Antibody Fv design against a DUF5666 domain-containing protein

The target is a DUF5666 domain-containing protein from an Acidobacteriota bacterium, and the sequence may cover just one domain.

Target sequence: MLLPAVAAAHGGMREIRGTIQKVDTDSVIVKRVDGNIEAVQLTPSTTYKVGNAAGSRRDLRAGSRVVVHFGRDGKALEIHLPPRK

Starting Fv, heavy and light variable domains: VH: QVQLQQSGAELVRPGTSVKVSCKASGYTFTDYYMQWIKQRPGQGLEWIGVISPDNGTTDYNANFKGKATLTADKSSSIVYMQLSSLTSDDSAVYFCARSEDWFDAIFDYWGQGTTLTVSS VL: DVVMTQTPLSLPVSLGDQASISCSSSQSSLDSDLKNILHWYLQKPGQSPKLLIYKGSNRASGVPDRFSGSGSGTYFTLKISRVEAEDLGVYFCSQAYGTKRTFGGGTKLEIK

Predicted structure:
């Protein structure tokens, strides 16, 4: 475990893509495009985008497509959602 | 019958702007997104951006921010792309393409293309 | 930035030959199988591109079964079991990554 290995997080930031199945208090359940179900932990630092605009946790909805970028702690860093219809 | 009909070829001078149209028919215009793609002669395809015609929300390839502006007119079922500050690098064929998903690169119907020539 | 590399750039064939076209992605995400975000298009001469294969292996509507897509990880292949004249043109792969979409540089399928 190397302290200077922080650079790997920049080049290998984890991303998942899928559809929101359920929104819980501190997490969102995502069915990934490969079919696997993953619980995504949210933090107060998690940021949200809806289309090209800043959003919030309120924009998370079951049935919505989603792209999640994870931080190094394995929790959601940034969540992208499509524009509302 | 889904159809995307684009406006005709444009010959313009450097430093000007141009607006290309894409008229949709044969489906519910606001149920789908519209993508724009650039193809320079002898080169591949480059994604420009996407618009939601339902509410006008857009997203752009960073390379086209400040260059391309997408708008939609729900009453006429037309999407527009304006290209500004034209240079010879903007000479290309431009396509509109429909997509069901905001994030993916599955474009099920394409317009016929609009050739833009930027010439001094 | 994700780079998609197609090989070969040009593929000369005789009608009836099998053809194989490859697409690889520089994306290194360990948790993604790129198959579900990788698609193929055919642009015939003088025409716009048309969707051919989506999600690695699914044929779009009206696409003959002589076309097949396969692959996993970051490497994918499009095969044509018996090339016909209507198959000539430029083949592009595409990928979604983050909020971006990227295309390969194209492979021209042409007569020897």
């Amino acid at each position: 475990m190397l302290l200077p290995a922080v650079a790997a997080a920049h080049g290998g930031m984890r991303e998942i893509r899928g559809t929101i199945q359920k929104v819980d208090t501190d997490s969102v359940i995502v069915k990934r495009v490969d079919g696997n179900i993953e619980a995504v932990q949210l933090t107060p630092s998690t940021t949200y985008k809806v289309g090209n605009a800043a959003g919030s946790r309120r924009d998370l909805r079951a049935g919505s497509r989603v792209v999640v970028h994870f931080g190094r702690d394995g929790k959601a860093l940034e969540i992208h959602l499509p524009p509302r219809k | 019958q889904v159809q995307l009909q684009q406006s005709g070829a444009e010959l313009v001078r450097p430093g000007t702007s141009v607006k290309v149209s894409c008229k949709a028919s044969g489906y519910t215009f606001t149920d789908y997104y519209m993508q724009w793609i650039k193809q320079r002669p002898g080169q591949g395809l480059e994604w420009i951006g996407v618009i939601s015609p339902d509410n006008g929300t857009t997203d752009y390839n960073a390379n086209f921010k400040g260059k391309a502006t997408l708008t939609a007119d729900k009453s006429s079922s037309i999407v527009y792309m304006q290209l500004s500050s034209l240079t010879s690098d903007d000479s290309a064929v431009y396509f509109c393409a429909r997509s069901e998903d905001w994030f993916d690169a599955i474009f099920d119907y394409w317009g016929q293309g609009t050739t833009l020539t930027v010439s001094s | 930035d994700v780079v998609m590399t197609q090989t070969p750039l040009s593929l000369p064939v005789s009608l009836g030959d099998q053809a194989s076209i490859s697409c690889s992605s520089s994306q290194s995400s360990l948790d993604s199988d790129l198959k579900n975000i990788l698609h193929w298009y055919l642009q015939k001469p003088g025409q716009s591109p048309k969707l051919l294969i989506y999600k690695g292996s699914n044929r779009a509507s009206g696409v003959p079964d002589r076309f097949s897509g396969s692959g996993s990880g970051t490497y994918f292949t499009l095969k044509i079991s018996r090339v016909e004249a209507e198959d000539l043109g430029v083949y592009f792969c595409s990928q979604a990554y983050g909020t971006k979409r990227t295309f390969g540089g194209g492979t021209k399928l042409e007569i020897k």

The site spans strands and loops. Its target residues include basic Arg14, Arg17, Arg32 and Arg65, acidic Glu15 and Asp34, His69 and His80, and nonpolar Val67, Pro82 and Pro83. Numbering runs sequentially along each chain, without an antibody scheme. All structures and binding effects here come from prediction, not laboratory measurement.

1. Note on heavy Phe103Leu + light Asn36Ser + light Gly98Phe: predicted binding goes down from the starting design. In CDR-H3, the smaller Leu103 keeps target Arg65 and Val67 but loses His80, Leu81 and Pro82. In CDR-L3, Phe98 trades backbone hydrogen bonds to target Glu15 and Arg17 for packing against His69. Either loss could matter, while Ser36 still touches target Val33.

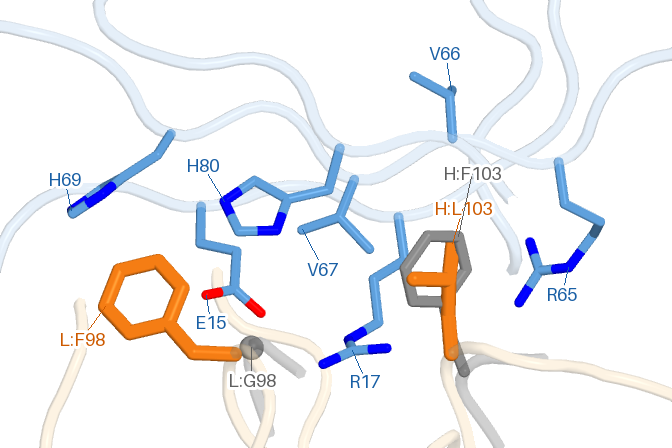
Heavy Phe103Leu and light Gly98Phe near target Val67, His69 and His80, with old side chains gray, new ones orange and target residues blue. Each close-up shows one of several predicted models, with close polar atoms joined by dashes; the text goes by what most predictions agree on, which may be fewer bonds.

2. A change is made to the binder: heavy Thr57Ile + light Ser32Glu + light Gly98Asp. The predicted outcome for binding is an improvement, making this the running best. Asp98 gives up glycine's backbone bonds but hydrogen-bonds to target His69 and His80, plausibly because a carboxylate suits histidine donors. Ile57 adds target Gly51 to its Pro83 contact, and Glu32 has no stable partner.

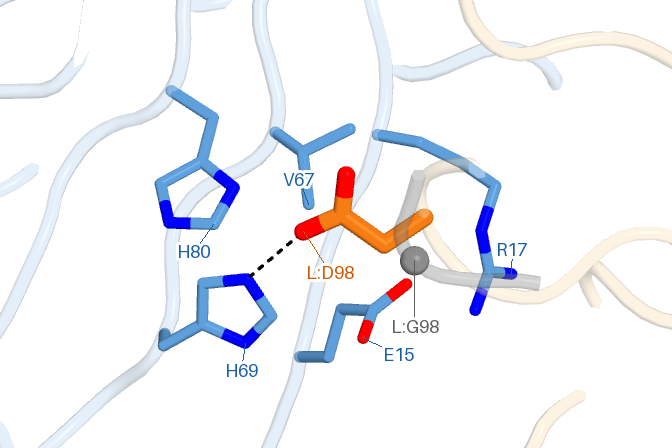
Light Gly98Asp near target Glu15, Arg17, His69 and His80.

3. Binding is examined for heavy Asn55Asp + light Leu30Phe, and the predicted result is a loss relative to the running best. In CDR-H2, Asn55 hydrogen-bonds to the target Arg84 backbone. Aspartate, which lacks the amide donor, loses that bond. This may outweigh the new packing against target Met13 and Arg14 at light 30, where leucine hardly reaches the target.

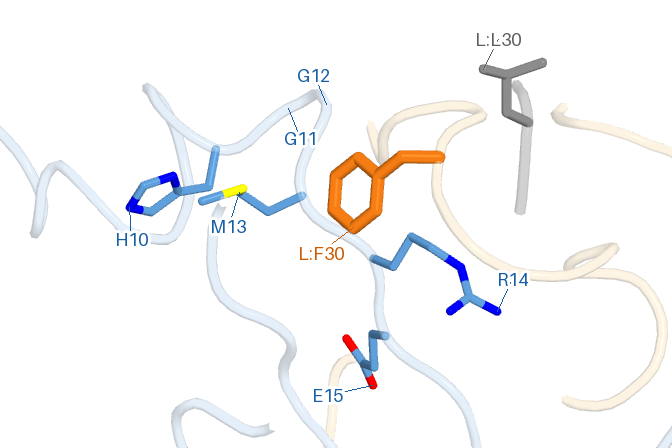
Light Leu30Phe near target Met13 and Arg14, with the old binder overlaid on the new pose.

4. Note on heavy Tyr33His + light Tyr97Asn: modelled binding goes down. Tyr33 in CDR-H1 rests against target Pro83 and Lys85, and Tyr97 against Glu15. His33 makes no lasting contact and Asn97 only grazes target Arg17, suggesting that the smaller side chains cannot fill these spaces.

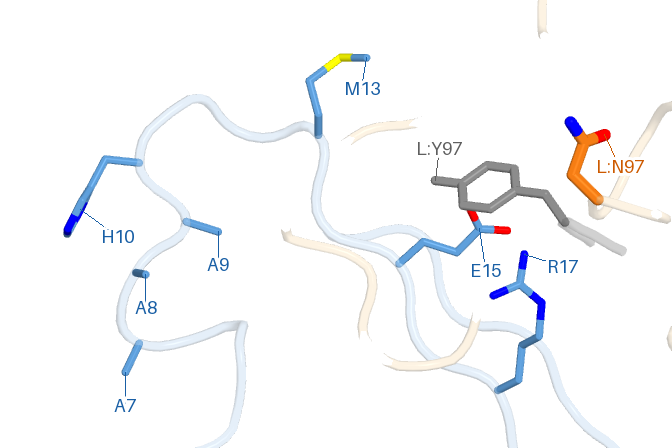
Light Tyr97Asn near target Met13, Glu15 and Arg17.

5. The binder receives heavy Tyr33Leu + heavy Thr58Ile + light Ser28Leu. The predicted outcome is a steep decline. Leu33 loses the tyrosine's packing, and light 28 stays out of contact. The Fv adopts a different pose, with heavy 58 moving from near target Asn52 to brush Ala9, His10 and Gly12, so individual effects are hard to read.

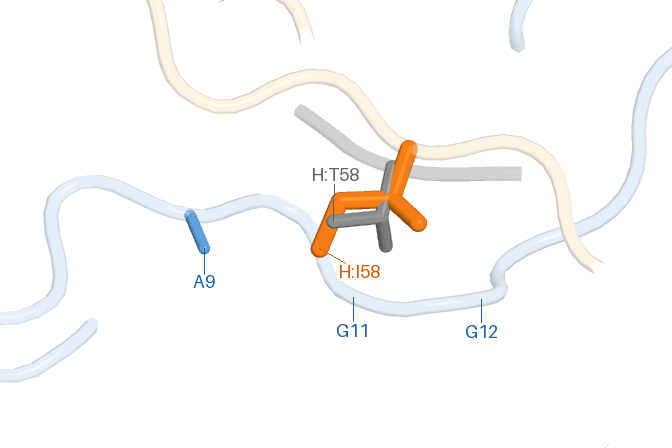
Heavy Thr58Ile near target Ala9 and Gly12, with the old binder overlaid on the new pose.

6. For heavy Ile57Thr + heavy Ser99Ala + light Leu30Phe, the computed result is a gain in binding, and all three are carried forward. The restored Thr57 touches target Asn52 as well as Gly51 and Pro83. Phe30 lies against target Arg14, a favorable partner for an aromatic ring, while heavy 99 has no stable contact before or after. Phe30's presence here points to Asn55Asp as the likelier liability in variant 3.

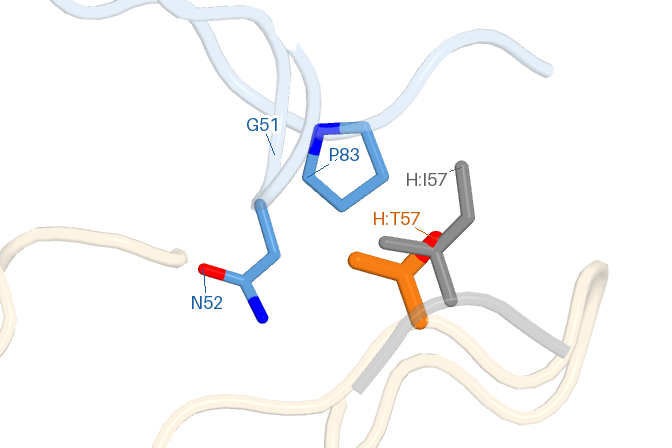
Heavy Ile57Thr beside target Gly51, Asn52 and Pro83.

7. Note on light Phe30Leu + light Glu32Ser + light Asp98Gly: predicted binding drops sharply. In the running best, Glu32 in CDR-L1 now forms a salt bridge with target Arg17. These reversions remove that bridge, most of the Arg14 packing and Asp98's bonds to the target histidines. A backbone bond from Gly98 to Arg17 appears to be poor compensation.

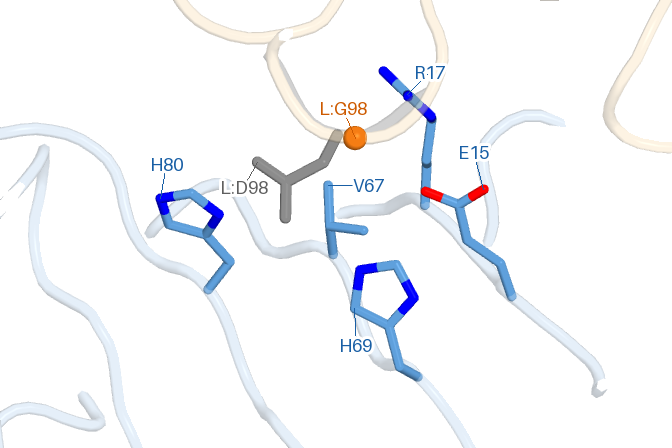
Light Asp98Gly near target Arg17, His69 and His80.

8. The binder is changed by heavy Asn55Asp + light Asp98Phe. The expected outcome for binding is a large decline. Phe98 still lies against target His69 and His80 but cannot form aspartate's hydrogen bonds, and Asp55 again loses the Arg84 backbone bond. Bulk seems a poor replacement for polar pairing, though the two effects are not separated.

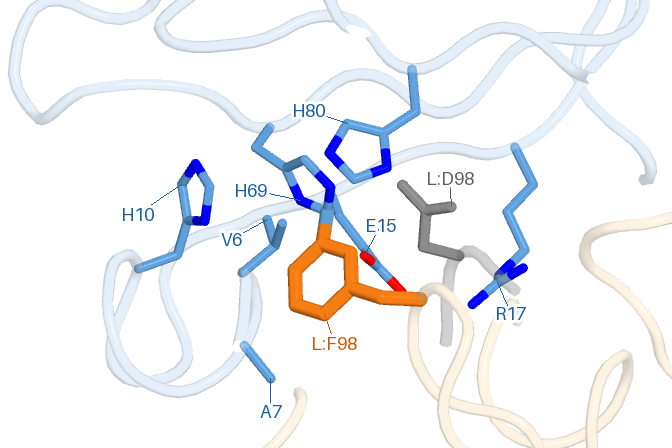
Light Asp98Phe near target His10, His69 and His80.

9. Binding is examined for light Lys35Ser + light Tyr97Phe, and the predicted result is a gain, giving a new running best. Without the hydroxyl, the ring at 97 keeps target Glu15 and also packs against Arg17. Neither residue at 35 holds a target contact, although removing a positive charge may help near this arginine-rich surface.

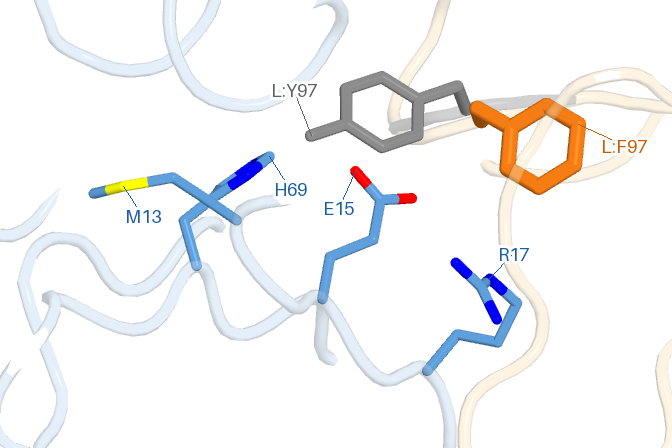
Light Tyr97Phe beside target Glu15 and Arg17.

10. Note on heavy Asp31Arg + heavy Thr57Gln + light Leu34Phe: modelled binding falls steeply. Arg31 retains the backbone bond to target Lys85 but brings like charge toward it. Gln57 keeps target Pro83 and loses Gly51 and Asn52, while Phe34 loses leucine's faint Arg17 contact. Light Asp31 and Glu32 also let go of target Arg32, so the cost may be spread across both chains.

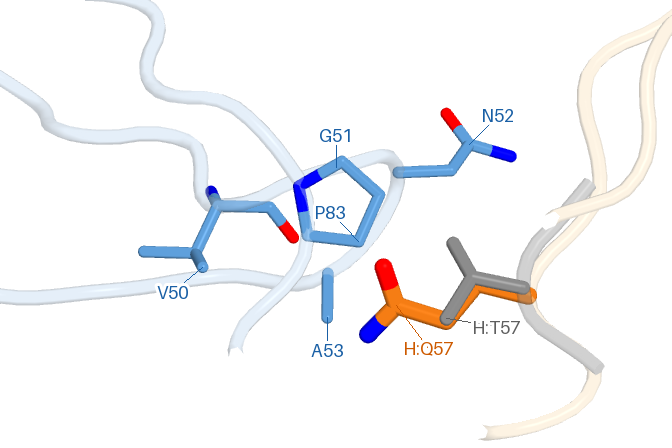
Heavy Thr57Gln near target Gly51, Asn52 and Pro83.

11. A change is made to the binder: heavy Asp101Asn + light Asp33Thr + light Phe97Gly. The predicted outcome is a large decline. Neutral Asn101 loses the salt bridge to target Arg65, and Gly97 has no ring to cover Glu15 and Arg17. Thr33 exchanges a backbone bond to target Asp34 for contact with Val33. Heavy Asp104 picks up Arg65, apparently without making up the difference.

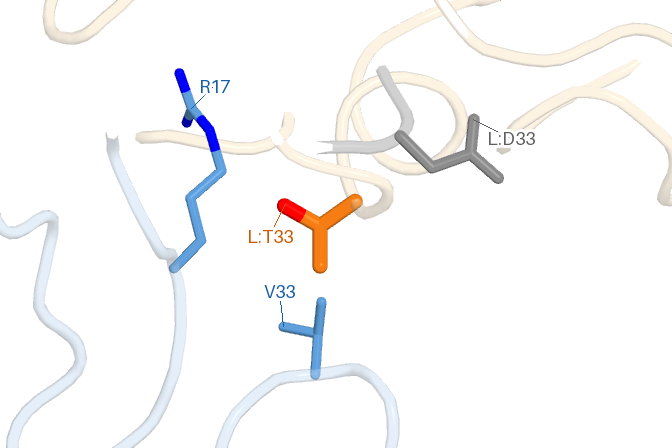
Light Asp33Thr near target Arg17 and Val33, with the old binder overlaid on the new pose.

12. For heavy Tyr32Phe + heavy Tyr33Ile + heavy Asp101Leu, the computed result is a heavy loss relative to the running best. The variant cannot be placed reliably, so its contacts are unknown. Tyr32 only skims target Lys85 beforehand, making the removal of Tyr33's ring from Pro83 and Asp101's charge from Arg65 the likelier causes.

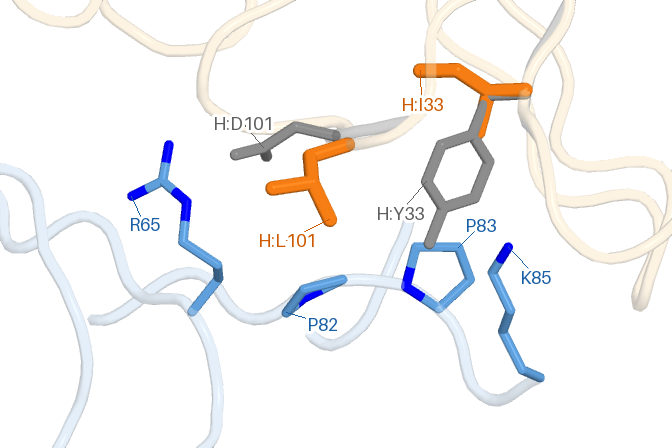
Heavy Asp101Leu and Tyr33Ile near target Arg65 and Pro83, with the variant overlaid on the earlier design's pose.

13. Note on light Glu32Ser + light Ile37Leu + light Asp98Gly: predicted binding goes far down. Ser32 hydrogen-bonds to target Asp34 instead of bridging to Arg17, and Gly98 swaps the histidine bonds for backbone bonds to Glu15 and Arg17. Leu37 keeps target Arg17 and adds Val33. As in variant 7, losing the two carboxylates is the probable cost.

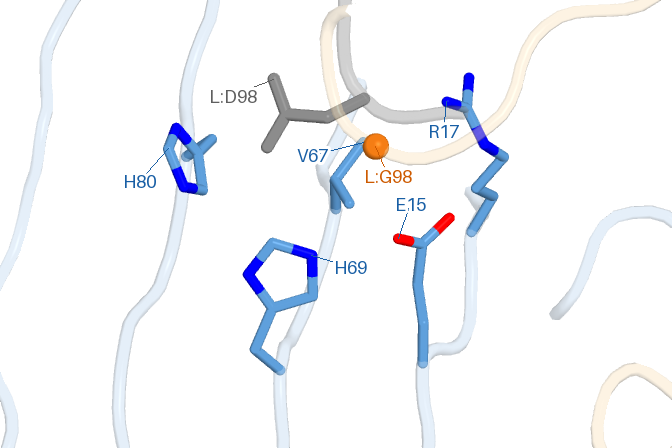
Light Asp98Gly near target Glu15, Arg17, His69 and His80.

14. The binder receives light Glu32Asp + light Asp33Asn. The modelled outcome for binding is a decline. Asp32 keeps the charge but loses glutamate's contacts with target Arg17, Arg32 and Asp34, which suggests that reach matters. Asn33 touches target Asp34 without the earlier backbone bond.

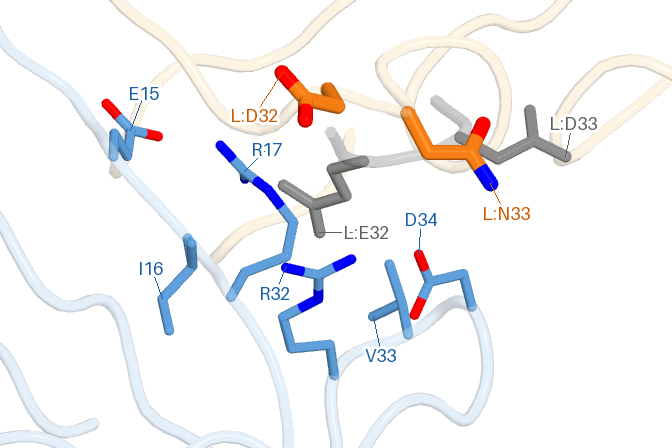
Light Glu32Asp and Asp33Asn near target Arg17, Arg32 and Asp34.

15. Binding is examined for heavy Thr30Tyr + heavy Ser52Phe + light Asp31Ser, and the predicted result is a large loss. Light Asp31 forms salt bridges with target Arg14 and Arg32, whereas serine manages only a hydrogen bond to Arg14. Tyr30 loses a backbone bond to target Lys85, and Phe52 adds Lys85 to its Pro83 contact. Lost charge pairing may dominate, since light Glu32's bridge to Arg17 also disappears.

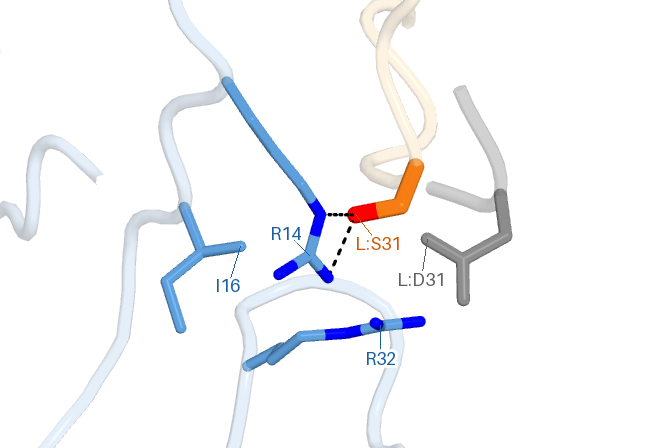
Light Asp31Ser near target Arg14 and Arg32.

16. Note on heavy Asn55Thr + light Asp31Glu: predicted binding drops sharply. Thr55 touches target Arg84 without bonding to its backbone. Glu31 keeps the bridge to target Arg14 but loses Arg32, and neighboring Phe30 leaves Met13 and Arg14. The longer acid may fit this loop poorly.

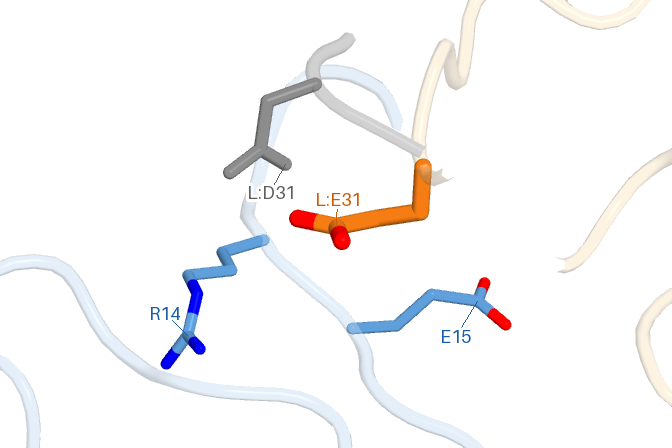
Light Asp31Glu near target Arg14 and Glu15, with the old binder overlaid on the new pose.

The overall best is variant 9, with a confidently modelled interface and far better predicted binding than the start. It carries heavy Ser99Ala and light Leu30Phe + Ser32Glu + Lys35Ser + Tyr97Phe + Gly98Asp.

Final sequence: VH: QVQLQQSGAELVRPGTSVKVSCKASGYTFTDYYMQWIKQRPGQGLEWIGVISPDNGTTDYNANFKGKATLTADKSSSIVYMQLSSLTSDDSAVYFCARAEDWFDAIFDYWGQGTTLTVSS VL: DVVMTQTPLSLPVSLGDQASISCSSSQSSFDEDLSNILHWYLQKPGQSPKLLIYKGSNRASGVPDRFSGSGSGTYFTLKISRVEAEDLGVYFCSQAFDTKRTFGGGTKLEIK

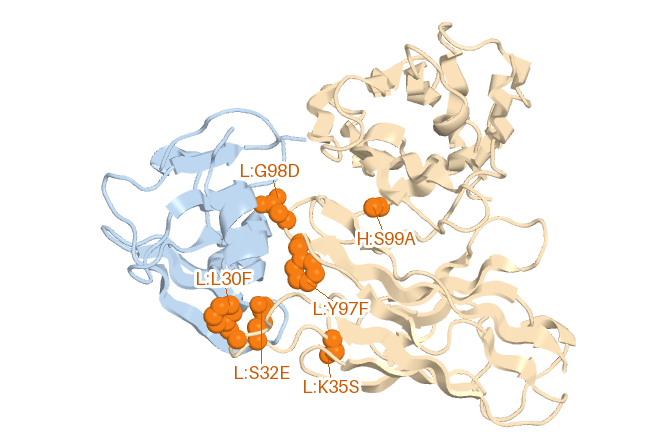
The final complex, with the target pale blue, the binder pale orange and side chains that differ from the start as orange spheres.

Because every variant combines substitutions, individual preferences are inferences. The predictions favor well-placed acids: light Asp31 at target Arg14 and Arg32, light Glu32 at Arg17, light Asp98 at His69 and His80, and heavy Asp101 at Arg65. They also favor aromatic packing: heavy Phe103 across the target's Val67 and His80 patch, heavy Tyr33 and Trp102 at Pro83, light Phe30 at Met13 and Arg14, and light Phe97 at Glu15 and Arg17. In CDR-H2, they favor the heavy Asn55 amide at the target Arg84 backbone and compact heavy Thr57 beside Gly51 and Asn52. They argue against neutralizing those acids, shrinking the rings, replacing heavy Asn55, or exchanging aspartate and glutamate at light 31 and 32, where length appears to matter alongside charge.